Q: The target is a bacterial group I intron-associated PD-(D/E)XK endonuclease, and the site offers an exposed strand edge beside a helical surface that mixes greasy and charged side chains. How can a 79-residue minibinder satisfy both backbone and side chains?

Target: MAAARTTSKKGVATMATMDSNIKGDISMACVIAALTKKGISVAVPTTDNKRYDLVMDYNGKLYRMQVKTILYKPEENGLMVFKTVSSNSTKSKGYYERRYRHEEIEGFLAYCLELDKIYLAWVGEVPSTKFFMRTSETLNGQKQKVRYSYEYELDKKLAELEGEFTAVNQIESVRQ

Starting binder: MKSIQVTVTNERDPDETVTVYGAILATEDLSEIRARVVFSKVGGKPVIARPFDGEYRTLEEAMQAILDAAEELFDRYFR

Here is the predicted structure of the unmutated complex.
Amino acid sequence: MAAARTTSKKGVATMATMDSNIKGDISMACVIAALTKKGISVAVPTTDNKRYDLVMDYNGKLYRMQVKTILYKPEENGLMVFKTVSSNSTKSKGYYERRYRHEEIEGFLAYCLELDKIYLAWVGEVPSTKFFMRTSETLNGQKQKVRYSYEYELDKKLAELEGEFTAVNQIESVRQ
Amino acid sequence: MKSIQVTVTNERDPDETVTVYGAILATEDLSEIRARVVFSKVGGKPVIARPFDGEYRTLEEAMQAILDAAEELFDRYFR
């Protein structure tokens, strides 16, 4: 007598274009996971009235960060863009946008879902309401300054902080 | 290039559901085709993604890879 075995493909599968409403949640989750895998502690505010989405604790210093979803257009010379303003809507004012000030956040953690990559830009590096980068390798020789996405990859930007941290410690040692 | 989701749901219990979120990256001439999964939900709750990134010969194979990832995750939690 052979034992009955149920093969349980009871699910019905559907494939669709990703809902736009979930992309922010994905960006938040993927950023937290990536920071956690690097041993970087993350605090998330318990209320939604803050101008930052999370605080990362990197080498004992706290950074208030906004999490953004990158719009990636590879057909436009590898264009990457994210908004550097908040979008607000009230009954009295309707839709409006506000820039982030230095007093409110330290920077942005921007996620590109299609490449599964995180980029970091400090608030002082953001000159307008949008931040543009390109994935295509273009040499410095164009008439306009071009931001390359590899210069803003999370690991590279964090390593620059380590260099600043080491330099400060070294200056402290010499003074003693 | 297209951001996609695949949902697998038990016909008799809609709470038994999985969604994977990913992308298919393809050149216009289809000479390079990649697929990846970056995020998942099981029963509506986030699960640490089981990321994969693969190259495929056709769009159909790339799409099937993401579908297979969704069905494998469904079987793990609900079979």

A: The binder's first strand pairs with the target's strand from Val12 to Met18, while neighbouring strands cover the helices. All structures and binding effects here are computed, not measured, and may be mistaken.

Q: Each candidate makes swaps in the parent sequence, the best binder so far. What about glutamine 5 to tyrosine with valine 6 to arginine?

A: Predicted affinity falls sharply, with no reliable binding arrangement. Gln5 pairs with target Ala16 and hydrogen-bonds to the target's Asp19 backbone, while Val6 rests against target Met15. Added bulk or charge may disrupt this pairing.

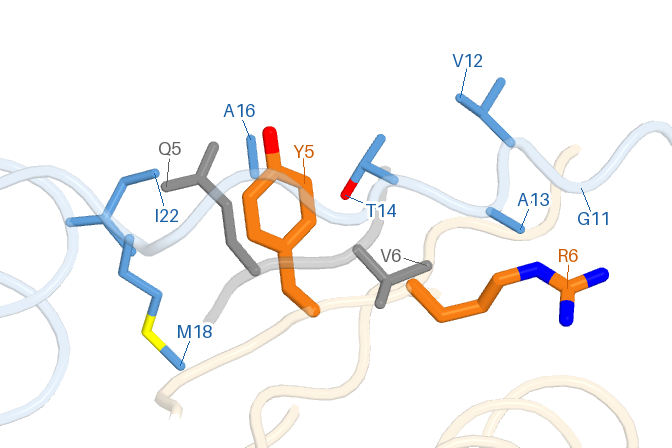
Glutamine 5 to tyrosine and valine 6 to arginine near target Ala16 and Met18, with old side chains gray, new ones orange and target residues blue. Dashes in these pictures mark polar contacts in a single prediction; the discussion ignores those that don't recur across predictions.

Q: Glutamine 5 to lysine, valine 38 to isoleucine and leucine 67 to lysine?

A: This candidate comes out far behind in the prediction, its placement uncertain. Besides replacing Gln5, it enlarges Val38, which meets target Leu113 and Asp116, and charges helix residue Leu67, which grazes target Ala13 and Met15. Any could be responsible.

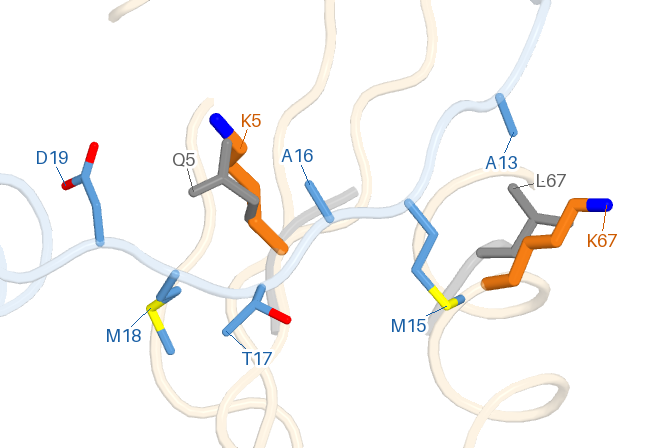
Glutamine 5 to lysine and leucine 67 to lysine, with target Ala13, Met15 and Asp19.

Q: Glutamine 5 to lysine with arginine 12 to tyrosine?

A: Predicted binding is much weaker, again without a settled complex. Binder Arg12 has no consistent target contact, so suspicion leans toward losing glutamine's neutral amide.

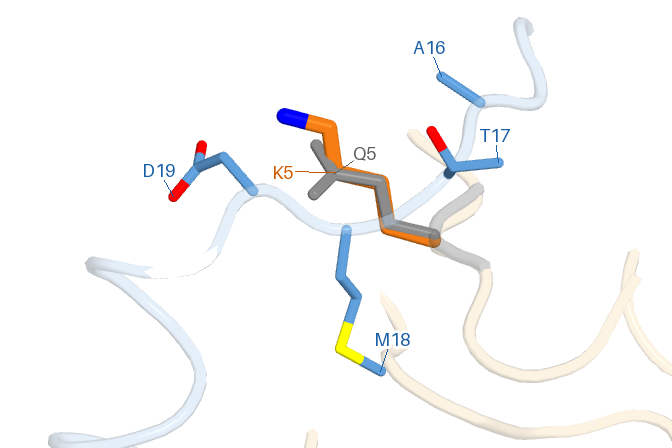
Glutamine 5 to lysine beside target Ala16 through Asp19.

Q: Arginine 12 to tyrosine, arginine 36 to tyrosine and phenylalanine 74 to glutamate?

A: These are expected to reduce affinity greatly, leaving the docking unresolved. Arg36 hydrogen-bonds to the backbone of target Glu114 and Leu115, which tyrosine may be unable to reproduce. Phe74, lying against target Gly11, also becomes charged.

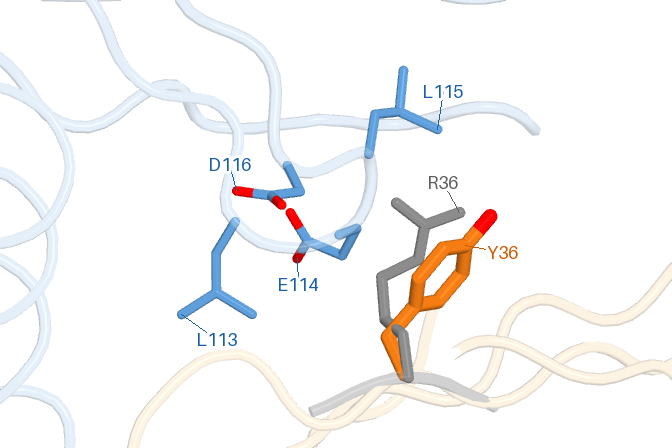
Arginine 36 to tyrosine, overlaid on the parent's pose near target Glu114 and Leu115.

Q: Valine 8 to threonine, leucine 25 to phenylalanine and arginine 36 to glutamate?

A: The set is predicted to weaken binding severely, and no dependable pose emerges. Val8 touches target Gly11 and Ala13, and Leu25 touches target Glu114. Glutamate 36 cannot donate arginine's hydrogen bonds and might repel that acidic patch.

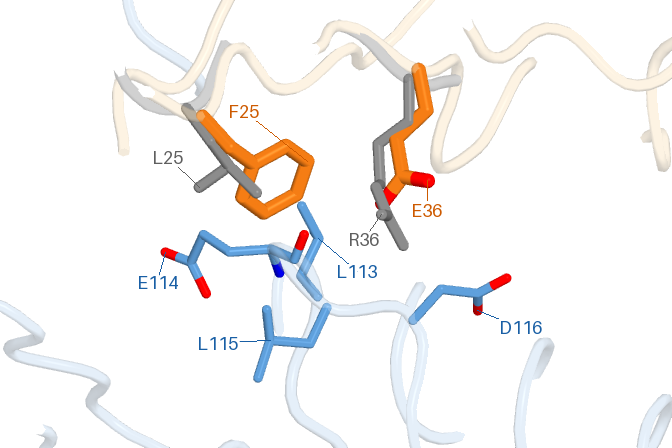
Arginine 36 to glutamate and leucine 25 to phenylalanine, overlaid on the parent's pose near target Leu113 through Asp116.

Q: Lysine 2 to leucine, serine 3 to glycine and leucine 25 to phenylalanine?

A: Predicted affinity falls steeply, and the fit is undetermined. Binder Lys2 makes no lasting contact, but Ser3 pairs with target Met18 and hydrogen-bonds to target Glu114. Glycine could loosen the strand, or phenylalanine could crowd its surroundings.

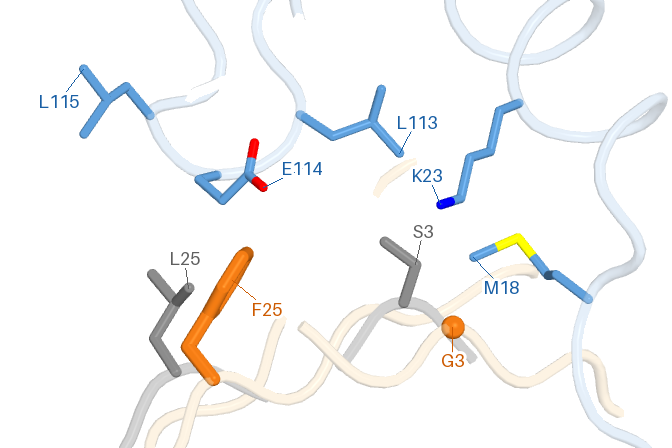
Serine 3 to glycine and leucine 25 to phenylalanine near target Met18 and Glu114.

Q: Arginine 12 to tryptophan with arginine 36 to isoleucine?

A: The pair comes out far behind in the prediction, with no trustworthy pose. Only Arg36 steadily engages the target, and isoleucine's side chain cannot hydrogen-bond, making that the likelier cause.

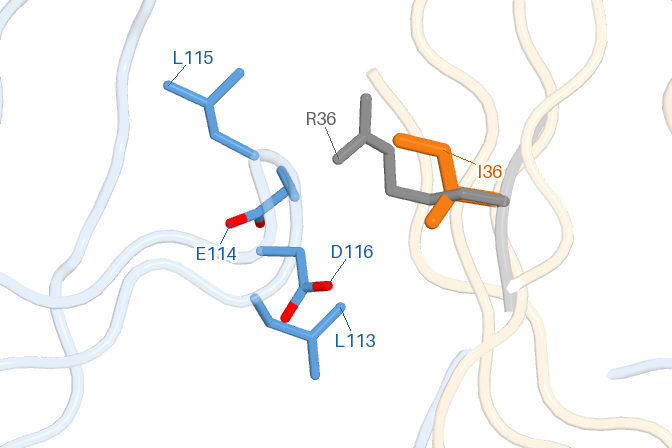
Arginine 36 to isoleucine, overlaid on the parent's pose beside target Glu114 and Leu115.

Q: Valine 8 to glycine, alanine 23 to aspartate and aspartate 75 to glutamate?

A: Predicted binding is far weaker, and the binder finds no clear seat. Glycine removes the side chain touching target Ala13, while aspartate adds negative charge where Ala23 meets target Glu114; either could hurt. Asp75 only brushes target Ser8.

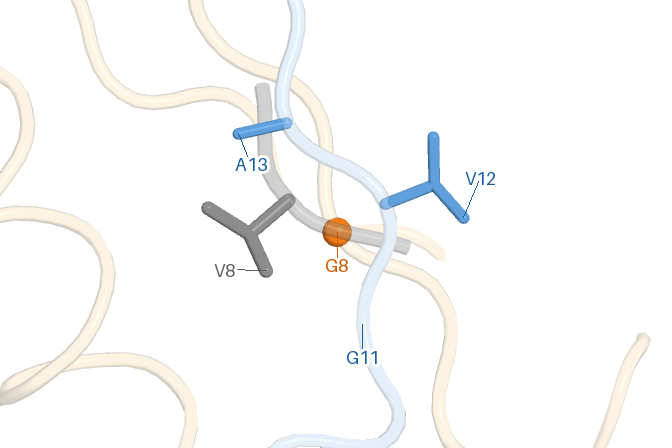
Valine 8 to glycine, overlaid on the parent's pose near target Gly11 through Ala13.

Q: Tyrosine 21 to tryptophan, leucine 25 to lysine and glutamate 71 to aspartate?

A: Affinity is expected to drop heavily, with the complex poorly defined. Tyr21 nestles against target Met18, Ile22 and Ile26, where a larger ring may not fit. Lysine 25 brings no evident rescue despite nearby target Glu114, and Glu71 scarcely reaches target Ala13.

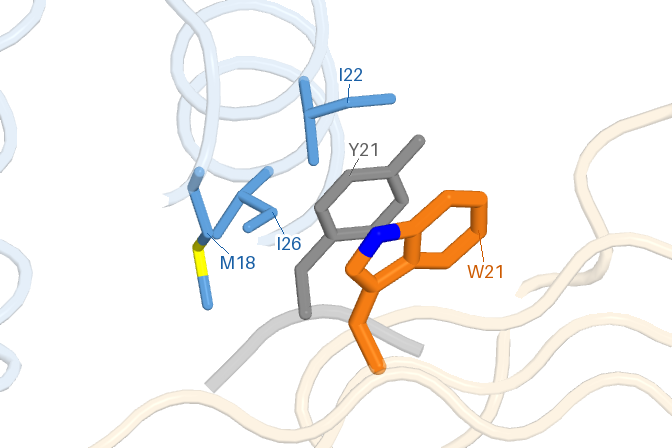
Tyrosine 21 to tryptophan against target Met18, Ile22 and Ile26.

Q: Glutamine 5 to arginine, tyrosine 21 to arginine and arginine 79 to serine?

A: Predicted affinity falls a long way, without a convincing pose. Gln5 and Tyr21 both touch target Met18, and charged replacements probably suit that greasy patch poorly. Arg79 has no steady partner.

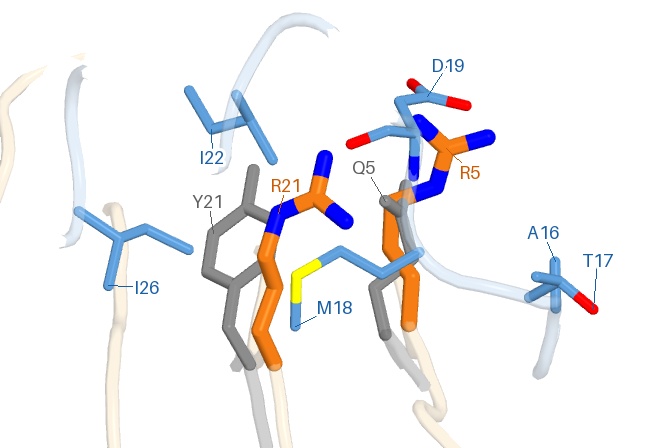
Glutamine 5 to arginine and tyrosine 21 to arginine, overlaid on the parent's pose near target Met18, Ile22 and Ile26.

Q: Glutamine 5 to aspartate with arginine 36 to glutamine?

A: They are predicted to weaken binding greatly, and placement is again unreliable. Both shorten side chains at positions that hydrogen-bond to target backbone, so lost reach is plausible. The starting binder remains the parent sequence.

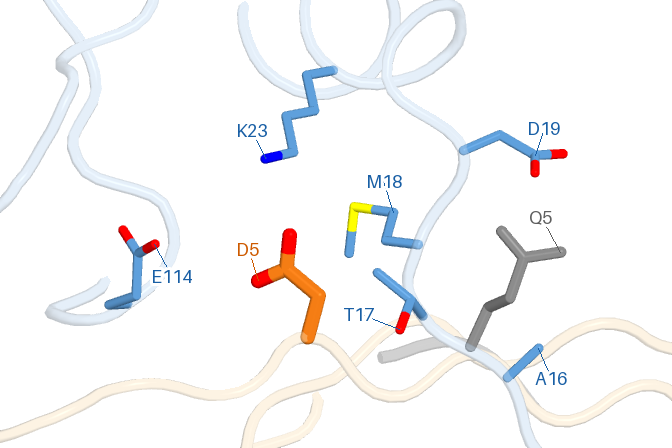
Glutamine 5 to aspartate, overlaid on the parent's pose near target Ala16 through Asp19.

Q: Serine 3 to glutamate with glutamate 11 to proline?

A: This candidate comes out ahead in the prediction and becomes the parent sequence. Glu3 keeps the backbone pairing with target Met18 and trades serine's hydrogen bond to target Glu114 for a salt bridge with target Lys23. That may outweigh sitting near Glu114's like charge. Pro11 touches target Val12 as glutamate did, and its share is unknown.

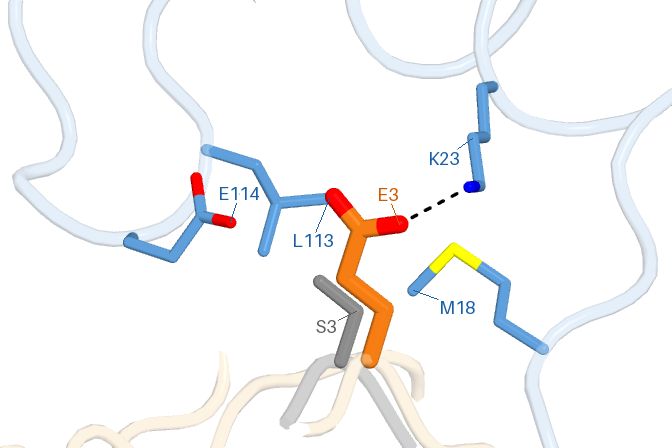
Serine 3 to glutamate among target Met18, Lys23 and Glu114.

Q: Isoleucine 4 to tyrosine, threonine 7 to glutamate and asparagine 10 to leucine?

A: Predicted affinity rises, and these swaps carry forward too. Ile4 meets target Met15, whereas Tyr4's broad ring also reaches target Met1 and Ala16, a possible source of the gain. Glu7 preserves backbone pairing with target Thr14, and Leu10 still touches target Lys10.

The pose also shifts. Binder Glu3 gains target Leu113, Gln5 gains target Ile22, and Pro11 moves from target Val12 to Lys10. Binder Val8 leaves target Gly11, and Glu16 loses its salt bridge to target Lys10. No single swap can be credited.

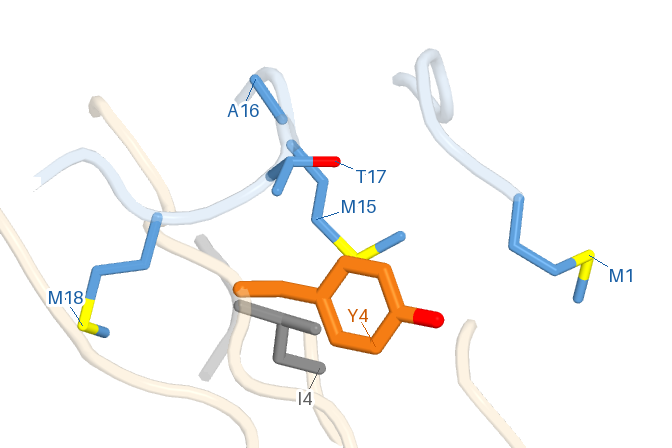
Isoleucine 4 to tyrosine beside target Met1, Met15 and Ala16.

Q: Glutamate 7 to arginine with leucine 67 to lysine?

A: Predicted binding is much weaker, with no assured pose. Glu7 pairs with target Thr14, and Leu67 now rests on target Ser8. Positive charge may be unwelcome near the target's basic N-terminal region, though these contacts alone don't explain the loss.

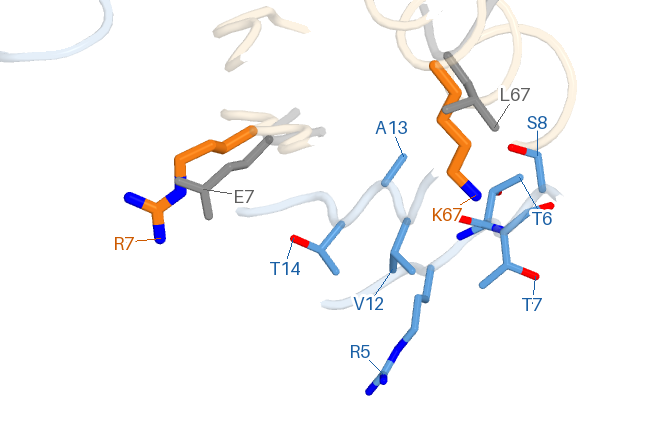
Glutamate 7 to arginine and leucine 67 to lysine, overlaid on the parent's pose near target Ser8 and Thr14.

Q: Leucine 10 to methionine, lysine 45 to methionine and leucine 59 to phenylalanine?

A: These are expected to reduce affinity substantially. Binder Lys45 forms a salt bridge with target Asp48 and hydrogen-bonds to the backbone of target Pro45 and Thr47. Methionine merely skims that loop, which probably costs most. Binder Met10 and Phe59 keep their predecessors' partners. Leu67 gains target Gly11 and Ala13, but Arg36 loses its hydrogen bond to target Leu113, and Glu3 and Pro11 lose packing against target lysines.

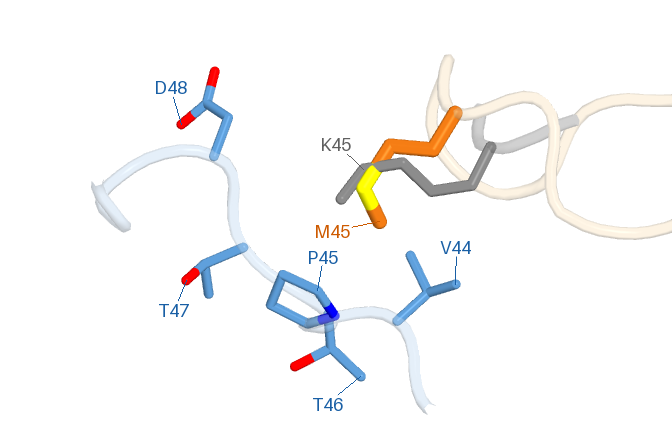
Lysine 45 to methionine beside target Val44 through Asp48.

Q: Which design is best overall?

A: The one carrying Glu3, Tyr4, Glu7, Leu10 and Pro11. Its predicted binding is far stronger than the start's, with a confidently modelled interface.

Final binder: MKEYQVEVTLPRDPDETVTVYGAILATEDLSEIRARVVFSKVGGKPVIARPFDGEYRTLEEAMQAILDAAEELFDRYFR

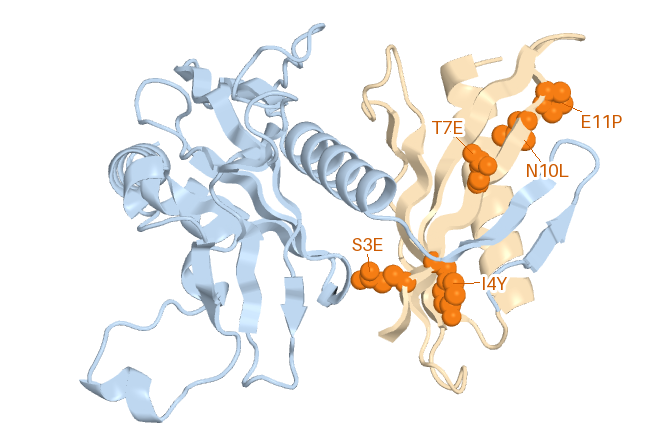
The final complex, with the target pale blue, the binder pale orange and side chains differing from the start as orange spheres.

Q: What does this target want from a binder?

A: The predictions favor intact backbone pairing through binder positions 3, 5, 7 and 9, with an acid at 3 for target Lys23, an aromatic ring at 4 and glutamine at 5. They favor nonpolar cover from binder Val6, Leu59 and Met63 over target Met15, and from Tyr21 and Phe39 on the target's helix. Long, positive hydrogen-bond donors suit binder positions 36 and 45, facing the target's Leu113 region and Asp48 loop.

Since swaps come in groups, individual roles remain inferences. With that caution, the predictions argue against replacing Gln5, Arg36 or Lys45, putting glycine in the pairing strand, or placing positive charge at binder positions 6, 7, 21 or 67.